# Fitting a Nanobody to a CGNR Zinc Finger Protein

The surface covered by this nanobody was a mostly helical patch of a zinc finger CGNR domain-containing protein from the Terrabacteria group, where nonpolar side chains lay among several arginines. All structures were computed, and each effect described reflects a model's rating of the interface rather than a measurement.

Target sequence: MPSPIPHDWTPAPCLDLVNSRWSDHLGSGRSYDRLPEPLFRRAFLKRWGYRVRDPDSAGGIARLAALRTVLRRVMDGYVSGRPLSAAQRRLLEVEANRARAVLRLRRRGGEEELALEHSGEEWDVVSSEIAASAARLIAERGAVKECANPNCSWMFVDESKAGTRRWCNVSVCGSLVNVRRHRSHAGNQSRLRRA

Starting nanobody: QVQLQESGGGLVQAGGSLRLSCAASGSINKGSFMGWYRQAPGKQREFVAISFDEYTGEAGSVKGRFTISRDNAKNTVYLQMNSLEPEDTAVYYCNVDREYPEYWGQGTQVTVSA

In silico complex, binder last:
């Protein structure tokens, strides 16, 4: 059985795709990948409204895996706080433009919204929409973070008012790191008193 | 500091093949982006292929025909170009991006005749 993961989907499909592969939060060195799982692919595509004829297409799965690798590398750069490299920016642009897009002004929830409508081959459309979501997060200065547990690779958007969220899930990674820190601090205090 | 030297360009007939090489001076870690770009007359420089870590990827326009590879022991990246078409005519540039700064070669001309 794979280890428990946060079931929180993110606000953006690029992060949900990146998070389809993650590291064991306990630090075993084991990694997990949900992209080969048909149920995950169908849930992901349905969540984001991506329509493809065959969600189990080997070519489609390969496209998503390759895109995930690019997006992980781009988002790693972004969350680090360093400027994106020229290569990271170019890769993101290439992926986002695999399908043609037109600008639409759409009314959504009573507000006008600028949207990109992609068209073309279905996997190009899906790839472009996922990549565009990363470009949008970066352009809007989204508060994307990587879990502060050094063993975890999960990415999320910090939507807290104070911008203080540090964990993918406080009940999992937050608790684990805090217990380790408490045990280390208590052990150090015991040594100091004996000294 | 990285300096790049491309080689392998030239004149070839449509349907032919060429192999471009780019030797880098200095150490290139596996995480560095190494890639190929091209610029045809009157056009913007465009992405052709890139490699970082174990990843390789090619632009859609050349996928299936062009393949990037690298030899980390020689600090060299290659572009195998098959089934060349006249539209592939351009100056091909090697690029290394070590996540700031970026380095470019001087370019090598590829000309594909009909």
């Amino acid at each position: 059985m794979p280890s428990p993961i946060p079931h929180d989907w993110t606000p953006a499909p690029c992060l949900d795709l990146v998070n389809s592969r993650w590291s064991d939060h306990l630090g075993s060195g084991r990694s997990y990948d949900r992209l080969p799982e048909p149920l995950f692919r169908r849930a992901f595509l349905k969540r984001w409204g991506y329509r493809v004829r065959d969600p189990d297409s080997a070519g489609g799965i390969a496209r998503l895996a390759a895109l995930r690798t690019v997006l992980r590398r781009v988002m790693d750069g972004y969350v680090s706080g360093r400027p994106l490299s020229a290569a990271q920016r170019r890769l993101l642009e290439v992926e986002a433009n695999r399908a043609r897009a037109v600008l639409r002004l759409r009314r959504r929830g009573g507000e006008e919204e600028l949207a990109l409508e992609h068209s073309g081959e279905e996997w190009d459309v899906v790839s472009s929409e996922i990549a565009a979501s990363a470009a949008r997060l970066i352009a809007e200065r989204g508060a994307v973070k990587e879990c502060a547990n050094p063993n975890c690779s999960w990415m999320f958007v910090d939507e807290s008012k104070a911008g203080t969220r540090r964990w993918c899930n406080v009940s999992v990674c937050g608790s684990l790191v805090n217990v380790r820190r408490h045990r280390s601090h208590a052990g150090n205090q015991s040594r100091l008193r004996r000294a | 500091q990285v300096q790049l030297q491309e080689s392998g360009g030239g004149l070839v007939q449509a349907g032919g093949s060429l192999r471009l090489s780019c030797a880098a001076s200095g150490s290139i870690n596996k995480g560095s982006f190494m890639g190929w770009y091209r610029q045809a007359p009157g056009k913007q420089r465009e992405f052709v292929a890139i490699s970082f870590d174990e990843y390789t990827g090619e632009a859609g326009s050349v996928k299936g025909r062009f393949t990037i590879s690298r030899d980390n022991a020689k600090n060299t990246v290659y572009l195998q170009m098959n089934s060349l078409e006249p539209e592939d005519t351009a100056v091909y540039y090697c690029n290394v991006d070590r996540e700031y700064p970026e380095y470019w070669g001087q370019g090598t001309q590829v000309t594909v005749s009909a």

Numbering runs sequentially along each chain and follows no antibody scheme. Initially, the binder's CDR1 and CDR2 loops lay against target Arg73 and Leu91, CDR3 reached target Ser85, and the framework covered target Arg90 and Val94. Each mutant of the binder was made from, and compared with, the best design so far, called the baseline.

## 1. N29T+F52L+Y100N

Binder Phe52 rested against target Thr69, Arg73 and Leu91, while Asn29 and Tyr100 had no steady partners. The mutant was less likely to bind, by the model, and was dropped. Leu52 retained only Arg73, and Asn100 grazed target Ser85. Binder Tyr55 gained target Glu95, but binder Asp53 lost its salt bridge to Arg73. No single substitution could be blamed.

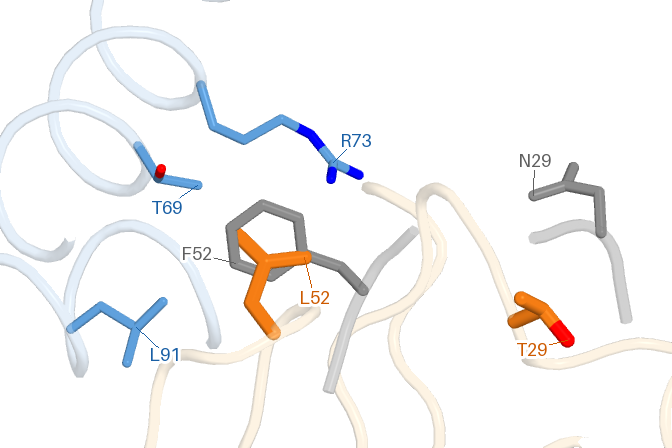
F52L and N29T with target Thr69, Arg73 and Leu91; in close-ups, old side chains are gray, new ones orange and target residues blue. These views use one predicted model apiece and draw its polar contacts as dashes; some don't hold up in repeat predictions, and the text doesn't count them.

## 2. I50V+F52Y+D53E+D97N

In CDR2, Ile50 touched target Ala87 and Leu91, Phe52 held its three contacts, and Asp53 paired with target Arg73. In CDR3, Asp97 hydrogen-bonded to target Ser85 and the backbone of Ala86 and Ala87. The predicted effect was strongly negative. The model could not place the binder reliably, so these chemically conservative changes could not be judged separately.

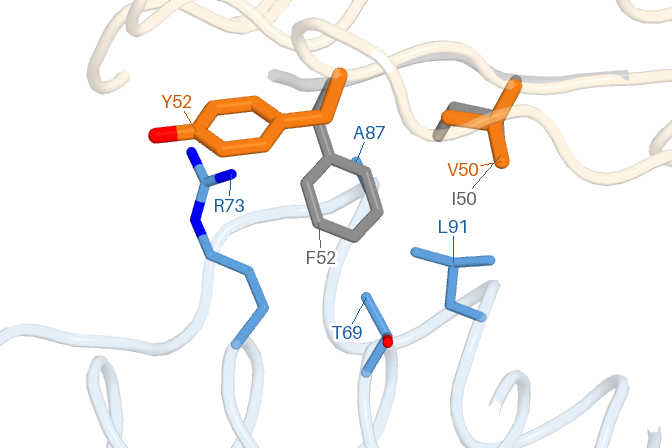
F52Y and I50V laid onto the baseline's pose, with target Thr69, Arg73, Ala87 and Leu91.

## 3. G31D+F33I+Y100N

In CDR1, the Gly31 backbone hydrogen-bonded to target Arg73, and Phe33 contacted target Arg73, Ala87, Gln88 and Leu91. Binder Tyr100 had no steady partner. The combination was predicted to improve binding and became the baseline.

Asp31 only brushed Arg73, Ile33 kept Ala87 and Leu91, and Asn100 remained free. Binder Ile50 gained target Arg90 and binder Tyr55 gained target Glu95, while Asp53's salt bridge and Asp97's bonds to the target backbone disappeared. A smaller residue at 33 may have let the loops settle differently, although no mutant isolated it.

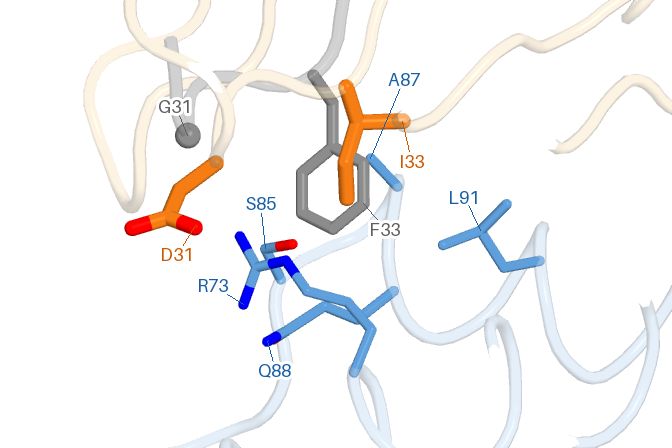
F33I and G31D with target Arg73, Ala87, Gln88 and Leu91.

## 4. Y55R+T56Q+D97W+E102Y

Binder Tyr55 lay against target Val70, Leu91 and Glu95, hydrogen-bonding to the last, and Asp97 bonded to target Ser85. Binder Thr56 skimmed target Arg98, as Glu102 did Ala86 and Ala87. By the model, this mutant was far less likely to bind. No dependable arrangement emerged, possibly because two well-connected side chains were replaced together.

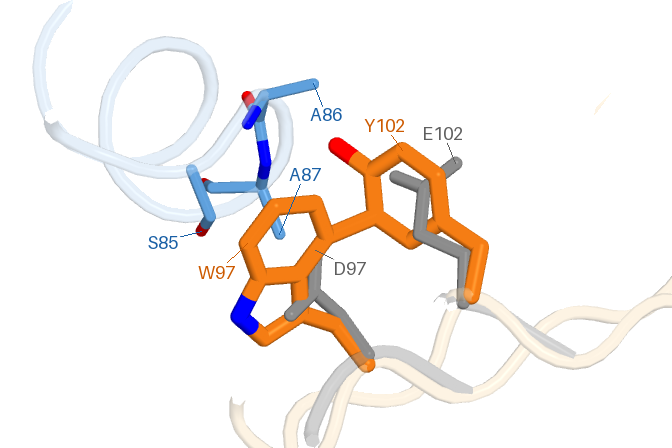
D97W and E102Y laid onto the baseline's pose, with target Ser85, Ala86 and Ala87.

## 5. G57D

Gly57, in CDR2, made only glancing contact with target Val94. Aspartate here was predicted to impair binding severely. It merely brushed target Arg90 and Val94, while nearby binder Tyr55 lost target Val70 and Glu95. Glycine permits tight turns and backbone angles that other residues resist, so it may have been positioning the tyrosine.

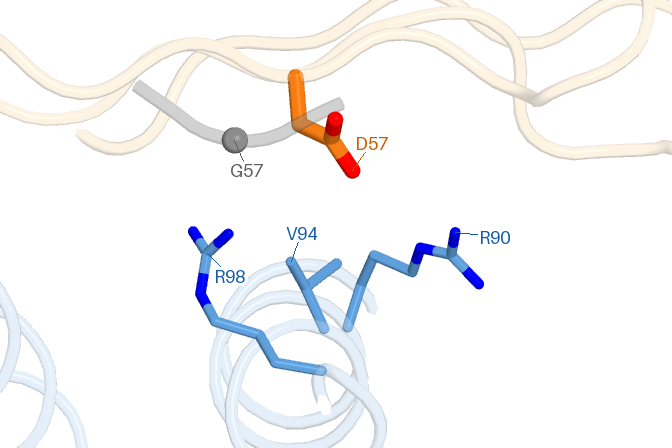
G57D with target Arg90, Val94 and Arg98.

## 6. I50W

Binder Ile50 nestled against target Arg90 and Leu91. With tryptophan, the predicted effect was sharply negative. The model found no convincing placement, which suggested that the large indole ring could not fit against this helix.

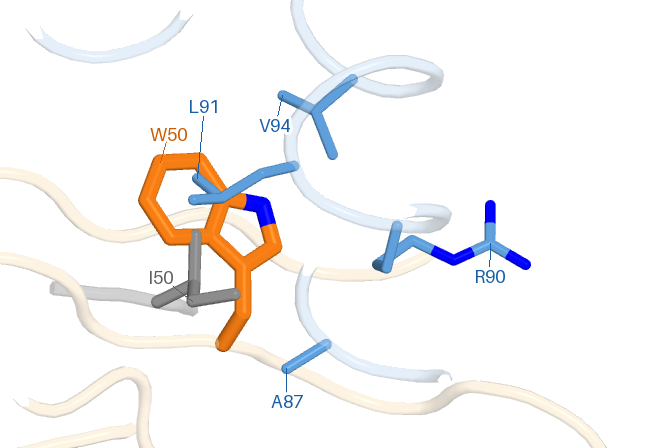
I50W with target Ala87, Arg90, Leu91 and Val94.

## 7. E99W

Glu99, in CDR3, formed a salt bridge with target Arg73. Its replacement left the binder less likely to bind, by the model. Trp99 spread across target Arg73, Asp76, Gly77 and Arg82, but broader contact apparently did not compensate for losing a negative charge beside two arginines.

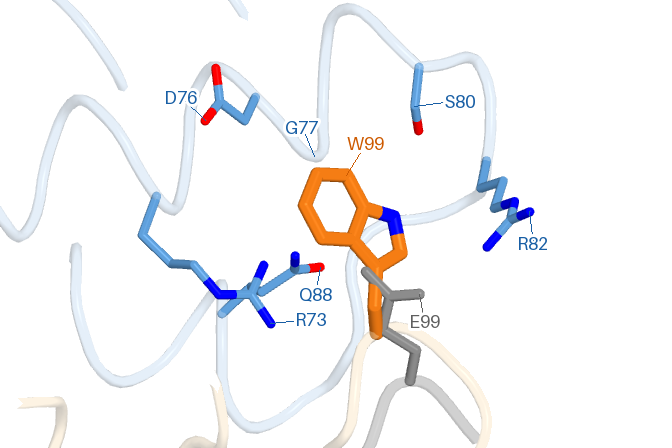
E99W with target Arg73, Asp76, Gly77 and Arg82.

## 8. F52L

Binder Phe52 still contacted target Thr69, Arg73 and Leu91. Leucine was predicted to improve binding and was carried forward. It kept the same partners, so the contacts did not explain the gain; perhaps a smaller, flexible nonpolar side chain fitted more comfortably. The same substitution had appeared in mutant 1, showing that a combination's outcome need not apply to each part.

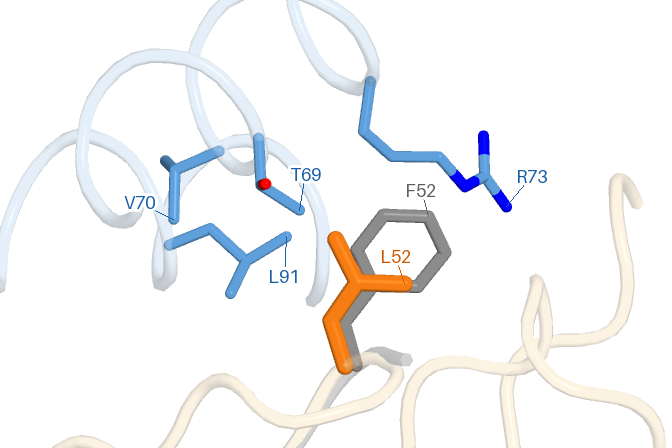
F52L with target Thr69, Val70, Arg73 and Leu91.

## 9. E99D

In the new baseline, binder Glu99 only grazed target Arg73. Shortening it had an essentially neutral predicted effect, and the baseline was retained. Asp99 made the same marginal contact with the same charge, suggesting that length mattered little in this setting.

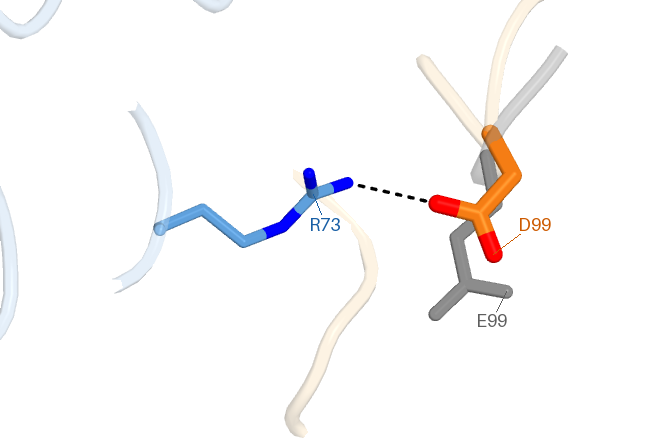
E99D with target Arg73.

## 10. S32D+T56A+E99D+P101E

Binder Ser32 and Pro101 lacked steady partners, while Thr56 and Glu99 lightly touched target Arg98 and Arg73, respectively. The predicted effect was positive, and all four substitutions entered the baseline.

Asp99 now formed a salt bridge with target Arg82, and binder Asn100 hydrogen-bonded to the backbone of target Pro83. Asp32 brushed Arg73, Ala56 stayed marginal, and Glu101 remained free. Added negative charge plausibly suited this arginine-rich surface. Because E99D alone had been neutral, the gain apparently required at least one accompanying change.

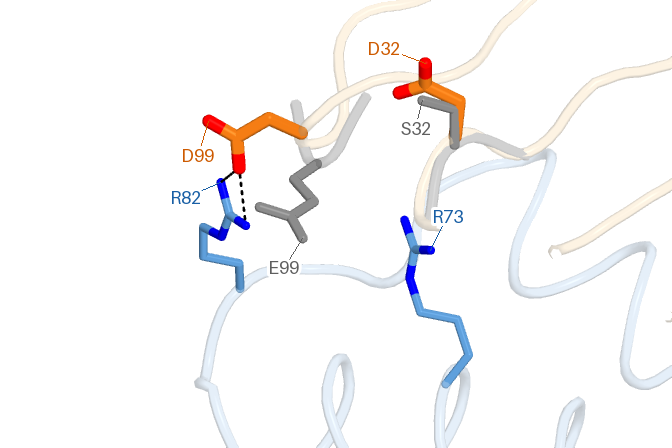
E99D and S32D with target Arg73 and Arg82.

## 11. D31S

Binder Asp31 now hydrogen-bonded through its backbone to target Arg73. Serine left predicted binding about unchanged, so aspartate stayed. Ser31 preserved the bond, as glycine had originally, which probably explained why the side chain mattered little.

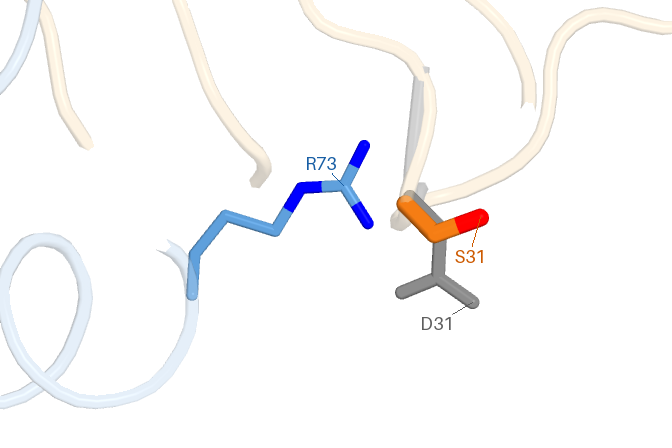
D31S with target Arg73.

## 12. I50M+L52T+Y55F

These three CDR2 residues all contacted target Leu91. Ile50 also met target Ala87 and Arg90, Leu52 met Thr69 and Arg73, and Tyr55 met Ala66 and Val70 while bonding to Glu95. The mutant was much less likely to bind, by the model, and its position was uncertain. Reshaped nonpolar contacts and the missing tyrosine hydroxyl were both possible causes.

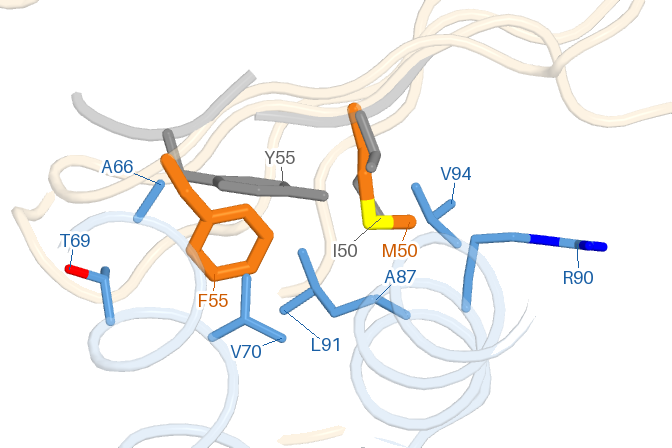
Y55F and I50M laid onto the baseline's pose, with target Ala66, Val70, Ala87, Arg90 and Leu91.

## 13. I50L

Binder Ile50 spanned target Ala87, Arg90 and Leu91. Its isomer leucine was predicted to impair binding. Leu50 kept Arg90 and Leu91 but lost Ala87, suggesting that isoleucine's branch near the backbone filled this space better.

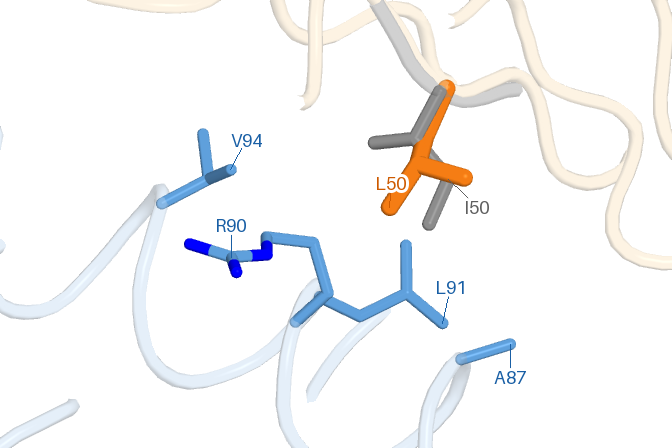
I50L with target Ala87, Arg90, Leu91 and Val94.

## 14. D97I

Binder Asp97 hydrogen-bonded to target Ser85 and rested against Ala87. Isoleucine had a large negative predicted effect. It retained Ala87 but could not bond to Ser85. Binder Ile33 also lost target Gln88, and Asn100 lost its bond to target Pro83, so the aspartate probably helped seat neighbouring residues.

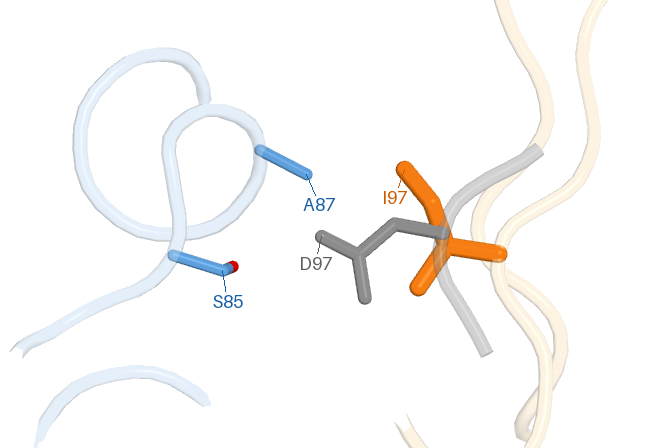
D97I with target Ser85 and Ala87.

## 15. D32T+I33W+D97S+N100H

Binder Asp32 skimmed target Arg73, and Ile33 contacted target Arg73, Ala87, Gln88 and Leu91. Binder Asp97 and Asn100 bonded to target Ser85 and Pro83, respectively. Together the substitutions were predicted to impair binding greatly. No reliable complex emerged; crowding at 33 or disturbed CDR3 hydrogen bonds could have contributed.

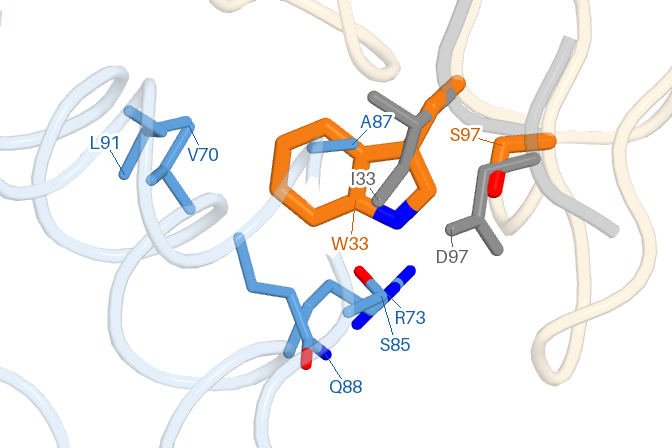
I33W and D97S with target Arg73, Ser85, Ala87, Gln88 and Leu91.

## The final design and what the target wants

Mutant 10 was the best overall, carrying G31D+S32D+F33I+F52L+T56A+E99D+Y100N+P101E. By the model, it was far more likely to bind than the starting nanobody, and its interface was confidently predicted.

Final nanobody: QVQLQESGGGLVQAGGSLRLSCAASGSINKDDIMGWYRQAPGKQREFVAISLDEYAGEAGSVKGRFTISRDNAKNTVYLQMNSLEPEDTAVYYCNVDRDNEEYWGQGTQVTVSA

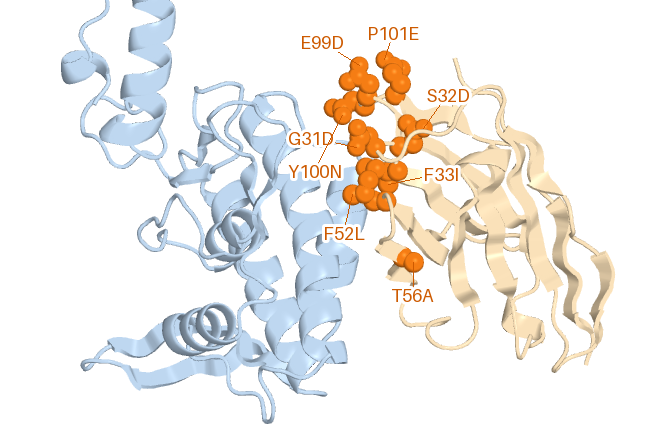
The final complex, with the target pale blue, the binder pale orange and side chains differing from the start as orange spheres.

The predictions favored medium-sized aliphatic side chains around target Leu91: binder Ile50, Leu52 and, with less direct evidence, Ile33. Binder Tyr55 supplied both a ring against target Val70 and a hydrogen bond to Glu95, apparently supported by glycine at 57. Framework Phe47 covered target Arg90 and Val94.

At the polar edge, the predictions favored binder Asp97 for target Ser85 and an acidic residue at 99 near target Arg73 and Arg82, with Asn100 reaching the Pro83 backbone. Position 31 tolerated either aspartate or serine. The changes to avoid were tryptophan at 50 or 99, leucine at 50, aspartate at 57 and a nonpolar replacement for Asp97.